Substitutions in a minibinder against a YCII-related protein

The target is a YCII-related domain-containing protein from Actinomycetes, possibly a single domain of it: MKYVLLLFGNLDDARCGEPATDDAEQGPGPEAFIAFDAELDKAGVLAGGFALEDPETGVSVACPPGGGEPVVTSGPLPESREFVGGTIVIDVADIDEALAWAARCPGVHGGRVEIRAIAEF

The starting design is a minibinder of 88 residues: SNRLLIAFWNWLFFYYPGGPAREFVRELMRIMRENPGLSDSQLREVVLEAIEEFASKIKSAKGKKRLRAREEEIADMLVKILEALRED

The target's site combines a helix bearing P30, F33, I34 and D37, strands bearing L7, F50, A51, F83 and I88, and an acidic stretch at E53, D54 and E56. The binder lays its first helix across this surface, with the following loop and its second and fourth helices at the edges. All structures and binding effects here are predicted by computer, not measured in a laboratory.

Each trial makes substitutions in the binder and is compared with the current lead, initially the starting design.

What happens with M29→R and E71→R?

Predicted binding is improved, and both substitutions are carried forward. Neither position, in the second and fourth helices respectively, keeps a contact with the target before or after. Elsewhere, binder R66 gains a hydrogen bond to the backbone of target C16, while binder Y15 stops packing against target R15. Extra positive charge may suit this acidic target, but direct contacts do not explain the gain.

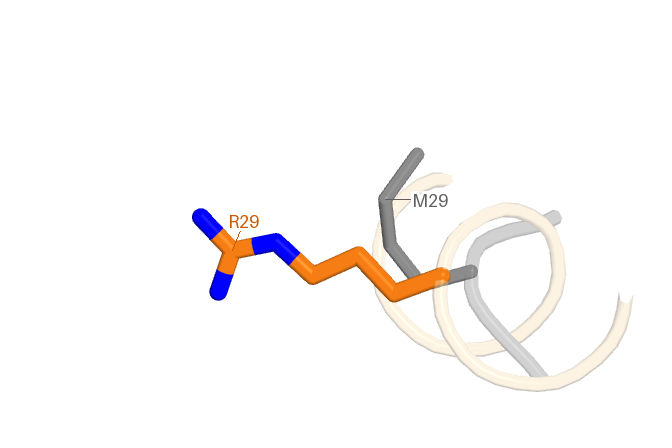
M29→R is shown with the old side chain gray and the new one orange; target residues, blue in these close-ups, are too distant to appear here. Only one of the repeated predictions is pictured each time, with dashes for its possible hydrogen bonds; only those that persist from model to model count as bonds in the text.

How does the design respond to W9→Y, Y15→L and R70→A?

The modelled interface deteriorates sharply. In the first helix, Y9 rests more fully on target A51, but L15 keeps only target P28, losing F33 and the hydrogen bonds to the backbone of R15, P106 and H109. In the fourth helix, alanine gives up arginine's salt bridge to target E31 and hydrogen bond to G27. Either set of losses could contribute.

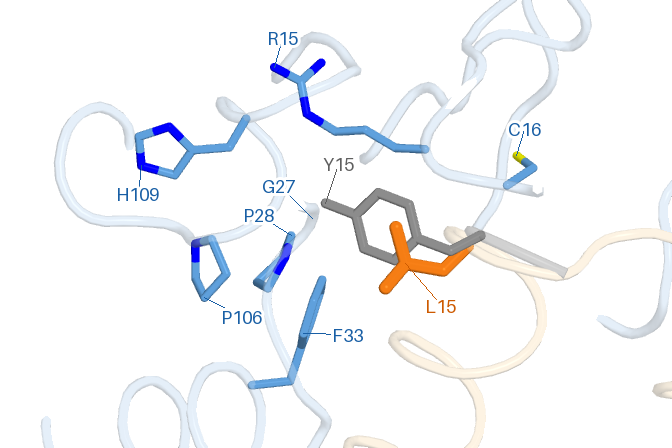
Y15→L is shown near target R15, P28, F33, P106 and H109.

What comes of I6→V, N10→R and F14→L, all in the first helix?

This design scores above the current lead and replaces it. R10 keeps asparagine's contacts with target F33 and A51, adding packing on I88, a salt bridge to D37 and a hydrogen bond to the T87 backbone. Arginine plausibly fits because its long stem can cover nonpolar surface while its tip reaches an acid. V6 settles on target F50, and L14 keeps target L7 while trading F8, G9, G107 and G111 for F33 and G85. The three share the credit.

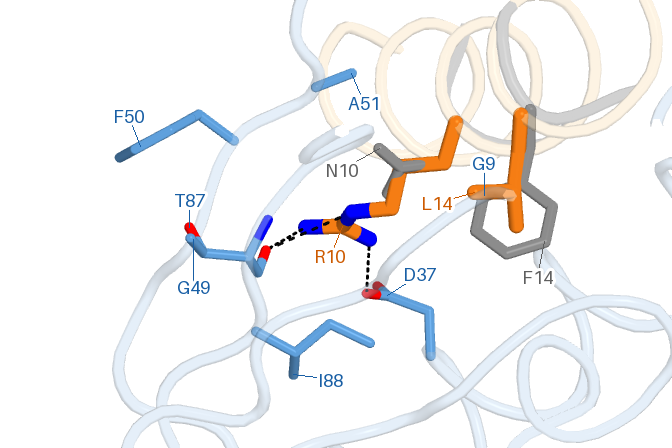
F14→L and N10→R are shown with target G9, D37, F50, A51, T87 and I88.

What is the effect of A7→M, R10→H and Y15→V?

Predicted binding is essentially unchanged, and the current lead stays. M7 extends alanine's contacts with target F33 and I34 to D37 and I88. H10 loses the salt bridge to target D37 but packs against L7, F33, A51 and G86. V15 exchanges tyrosine's packing and hydrogen bonds for a contact with target R15. Gains and losses may be cancelling.

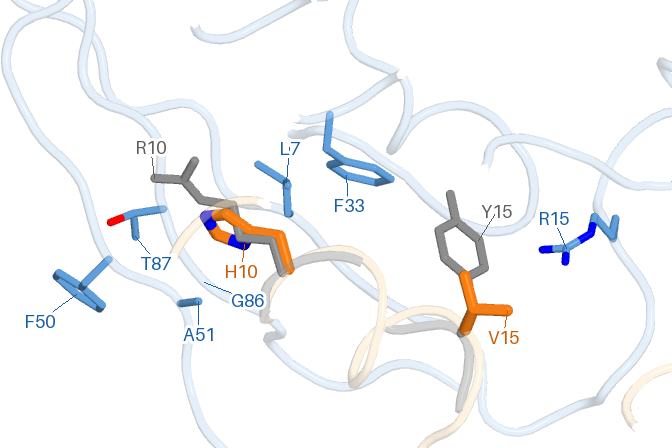
R10→H and Y15→V are shown with target L7, R15, F33, A51 and G86.

How does R10→H fare alongside R3→Y?

The design scores about level with the current lead and is not kept. Near the binder's N-terminus, Y3 replaces salt bridges to target D37 and D41 with packing on those residues, A38 and L46. H10 lies against target L7, F33, F50, A51 and I88 and hydrogen bonds to the F50 backbone. Ring packing can apparently stand in for these charge pairs.

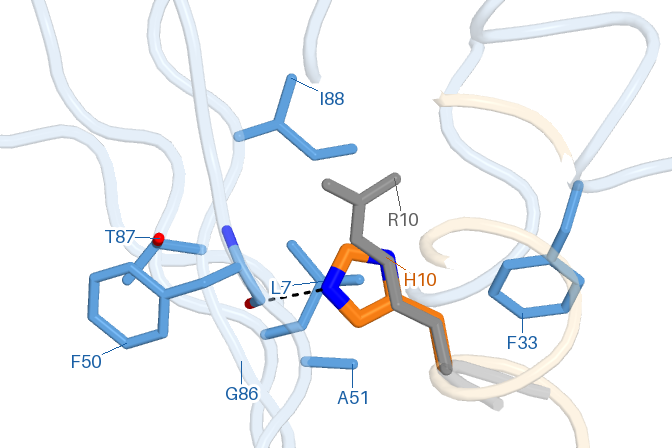
R10→H is shown among target L7, F33, F50, A51 and I88.

What do W9→M and L14→F do?

Again there is no clear change in predicted binding, and neither is kept. M9 only grazes target A51, as tryptophan does. F14 recovers its original contacts with target F8, G9, G107 and G111. This pocket seems to accept either hydrophobic residue, which suggests that the earlier gain owes more to V6 or R10 than to L14.

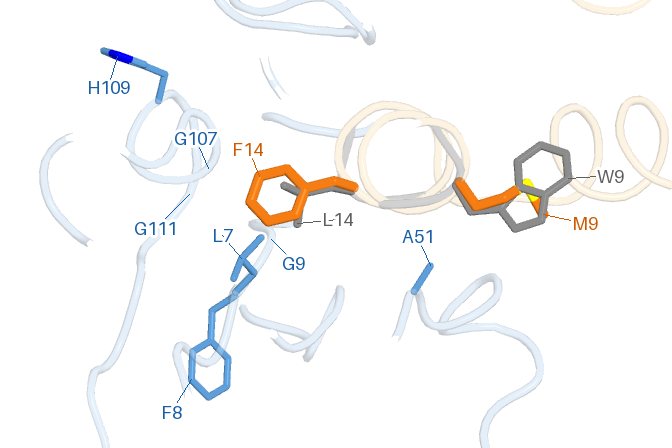
L14→F and W9→M are shown with target L7, F8, G9, A51, G107 and G111.

What follows from L14→K, Y15→F and Y16→F?

The result is inferior by the score. K14 hydrogen bonds to the backbone of target F8, G107 and H109 but abandons leucine's packing on L7, F33 and G85. F15, lacking a hydroxyl, loses the bonds to target P106 and H109, and F16 in the loop loses target R15. Burying a charge in a pocket that suits nonpolar residues is a likely cost, though it is not tested alone.

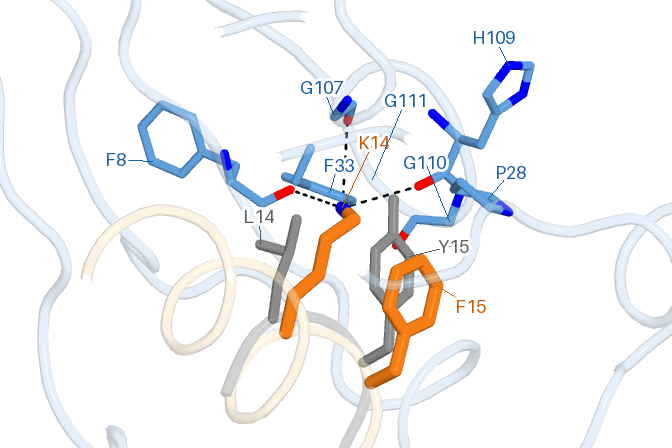
L14→K and Y15→F are shown with target F8, P28, F33, G107 and H109.

Where do Y15→S, G19→P and L67→S leave the design?

The modelled interface improves, and all three pass into the current lead. S15 gives up all of tyrosine's contacts, and loop position 67 stays clear of the target. P19 packs against target E56, which glycine only brushes, and proline may also steady the start of the second helix.

The binder shifts, bringing its A7 against target D37, its F13 against target L52 and its R10 into a hydrogen bond with the target F50 backbone. Some contacts go, including the salt bridge from binder R3 to target D37. The gain may come from this reseating, and tyrosine at position 15 is evidently dispensable here.

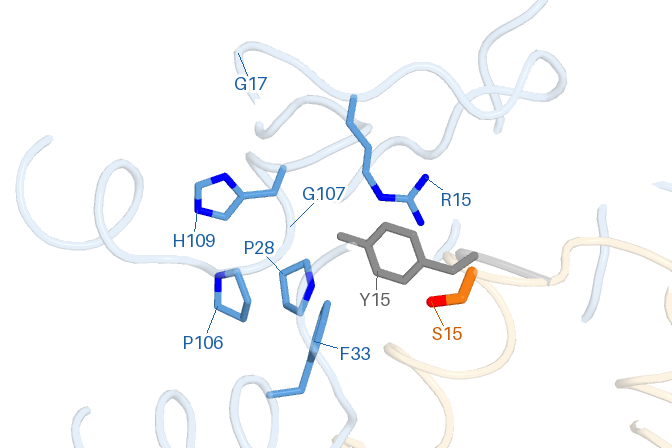
Y15→S is shown near target R15, P28, F33, P106 and H109.

What happens with F8→L and A61→M?

Predicted binding is greatly reduced. In the first helix, L8 hardly reaches target P30, against which phenylalanine packs, while loop position 61 touches the target in neither form. The binder moves, and its A7 and F13 lose target D37 and L52. An aromatic ring makes a good partner for proline, so its removal may matter, but M61 could also disturb the binder itself.

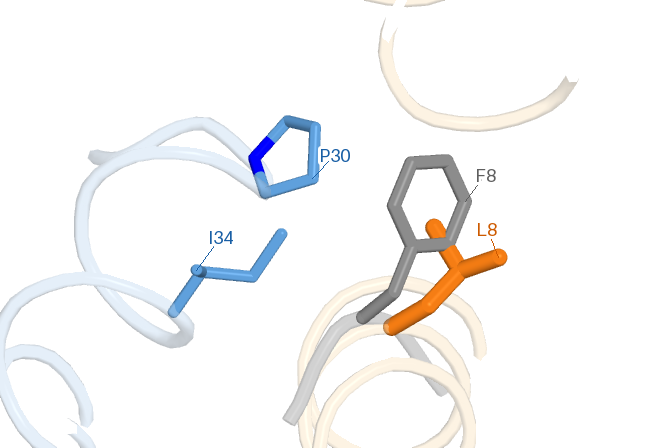
F8→L is shown beside target P30 and I34.

How does the design take G18→S, R22→K and V25→L?

It scores far below the current lead, and no reliable complex is predicted, so new contacts cannot be described. In the current lead, R22 in the second helix lies along target E53, D54 and T57, forming a salt bridge to D54. G18 just grazes target D54, and V25 has no lasting target contact. Lysine may not reproduce arginine's broad contact, or the loop may need glycine's flexibility.

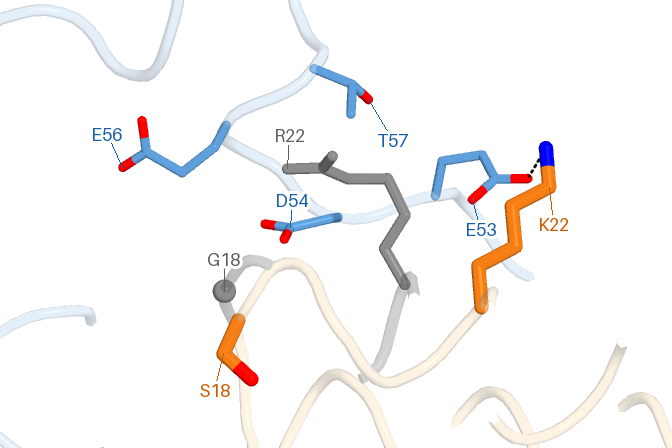
R22→K and G18→S are shown by target E53, D54, E56 and T57.

What comes of F13→V, P17→R and A61→M?

The modelled interface deteriorates greatly. Near the end of the first helix, V13 touches target G85 instead of L52, E53 and D54. In the loop, R17 forms salt bridges with target D54 and E56 but loses proline's packing on L11 and F83. M61 remains off the interface. The binder shifts and its R22 loses the salt bridge to target D54, so the new charge pairs appear not to make up for what is lost.

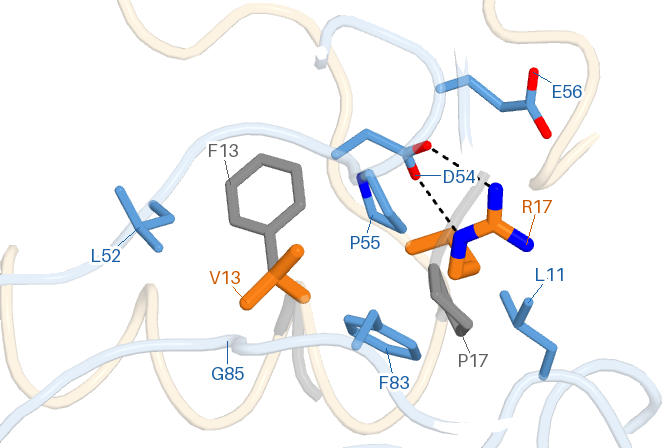
P17→R and F13→V are shown with target L11, L52, D54, E56, F83 and G85.

How does P17→R fare with L4→I and W9→V?

This design is far inferior by the score. I4 and V9 make firmer contact with target I34 and A51, and R17 keeps target P55 and F83, trading L11 for A14 and D54. However, the binder is displaced, and its F13, L14 and P19 lose target L52, G85 and E56 respectively. Proline's rigid ring may help hold the loop in register.

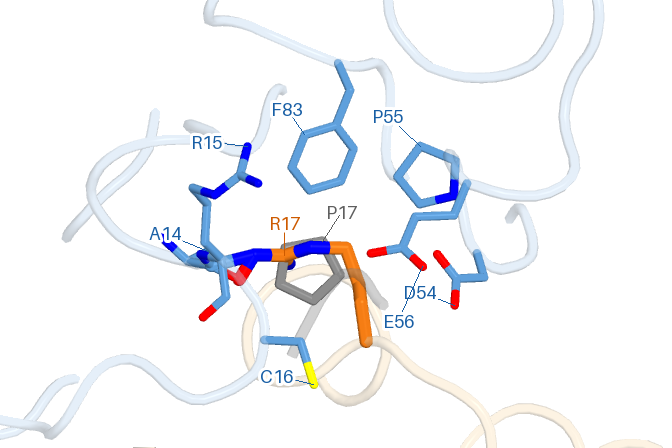
P17→R is shown with target A14, D54, P55 and F83.

What do F13→V and A61→M do when P17 is retained?

Predicted binding is still much reduced. V13 again swaps target L52, E53 and D54 for G85, and M61 makes no lasting contact. This pair is therefore costly even without P17→R. Valine is probably too short to cover phenylalanine's patch, although A61→M is also present in the F8→L trial and could contribute to both losses.

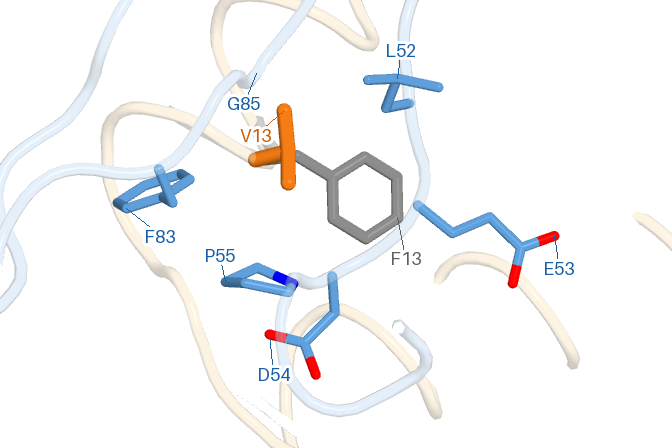
F13→V is shown with target L52, E53, D54 and G85.

What is the effect of F8→Y and R70→Q?

The design scores below the current lead. Y8 still packs on target P30, whereas neutral Q70 loses arginine's salt bridges to target E25 and E31 and only skims Q26. The missing charge is the likelier cause, consistent with the earlier trial containing R70→A, though neither trial isolates it.

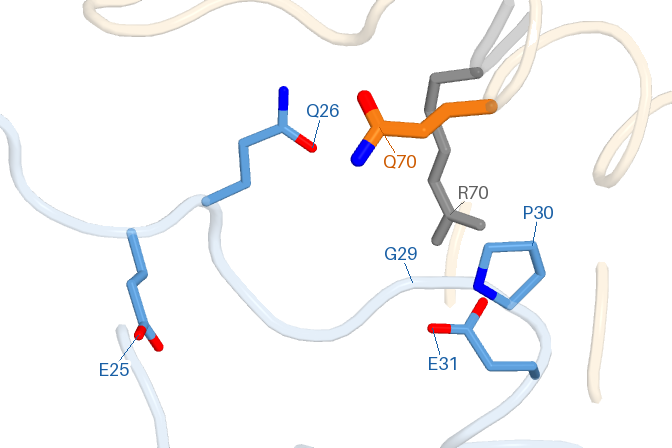
R70→Q is shown near target E25, Q26 and E31.

What follows from P17→R, P36→R and S56→A?

The modelled interface deteriorates markedly. Binder positions 36, in a loop, and 56, in the third helix, stay away from the target. R17 keeps target F83, touches C16 and hydrogen bonds to the N10 backbone, but leaves L11 and P55. The binder shifts, its F8 coming off target P30 and its F13 off L52. Arginine's differing partners across trials suggest it has no settled place here.

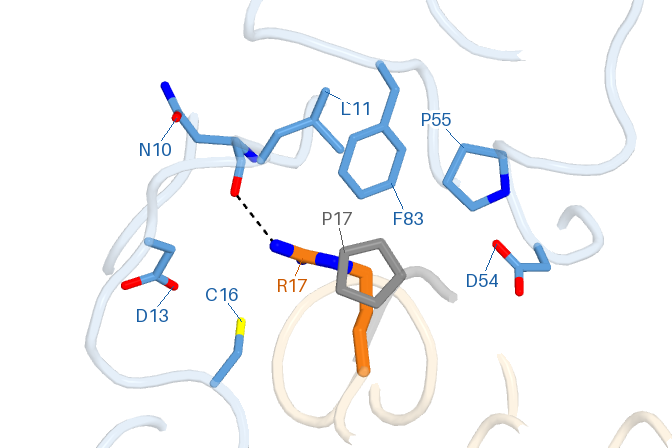
P17→R is shown with target N10, L11, C16, P55 and F83.

How does the design respond to L14→N, P17→V and R26→F?

It is far inferior by the score, with no dependable binding arrangement predicted. The substitutions remove the leucine that packs on target L7, F33 and G85, the proline that rests on L11, P55 and F83, and a second-helix arginine paired with E53. Polar asparagine probably suits the pocket poorly, but any of the three could be responsible.

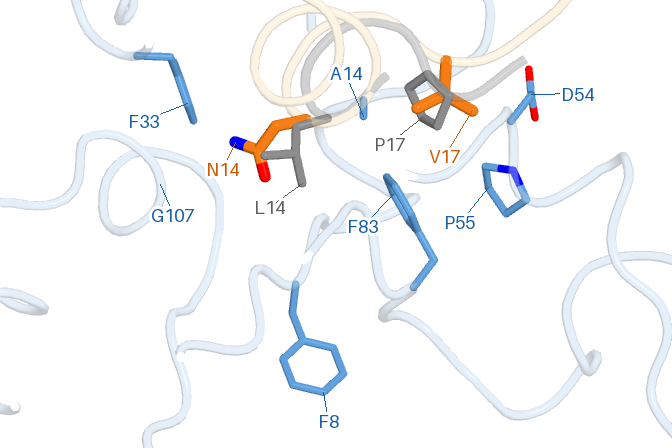
L14→N and P17→V are shown near target F8, F33, P55 and F83.

What happens with Y16→A and P17→R?

Predicted binding is greatly reduced, and no trustworthy complex emerges. Y16 has no persistent target contact in the current lead, though it may support the binder's loop, while P17 packs on target L11, P55 and F83. Every trial replacing P17 scores far lower, which points to the proline, although it is never changed alone.

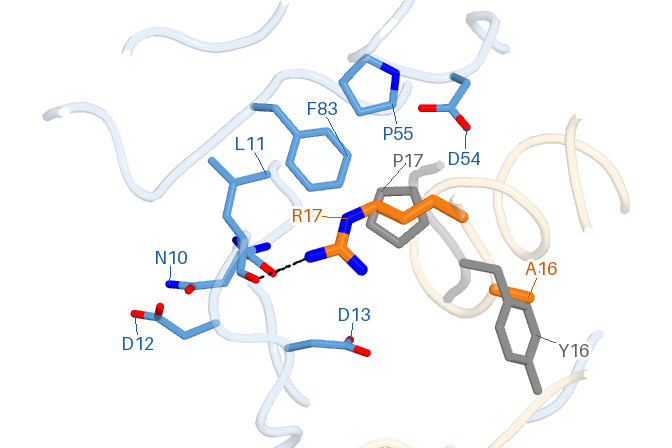
P17→R and Y16→A are shown near target L11, D54, P55 and F83.

Which design is best overall?

It is the current lead established by Y15→S, G19→P and L67→S, which also carries M29→R, E71→R, I6→V, N10→R and F14→L. It scores far above the starting design, and its interface is predicted with confidence.

Its sequence is: SNRLLVAFWRWLFLSYPGPPAREFVRELRRIMRENPGLSDSQLREVVLEAIEEFASKIKSAKGKKRSRARREEIADMLVKILEALRED

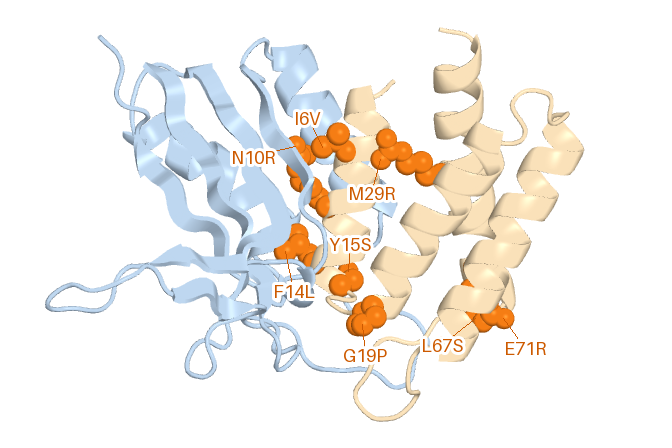
The whole final complex is shown with the target pale blue, the binder pale orange and side chains that differ from the start as orange spheres.

What does this target want from a binder?

The predictions favor a largely hydrophobic first helix: F8 and W11 against target P30, F13 across target L52 to D54, and leucine or phenylalanine at position 14 beside target L7. Binder V6 and A7 cover target F50, F33 and I34, while I74 and M77 also rest on target P30. Position 10 suits arginine reaching target D37, with histidine tolerated, and position 15 can be small. The predictions also favor binder P17 against target L11, P55 and F83, with P19 beside target E56.

Around the rim, the preferred design pairs arginines with acids: binder R3 with target D41, R22 with D54, R26 with E53, and R70 with E25 and E31. The predictions argue against replacing P17, putting a polar or charged residue at position 14, shrinking F8 or F13, removing the charge at 70, or disturbing G18 and R22. Because substitutions are always tested in groups, these preferences remain inferences.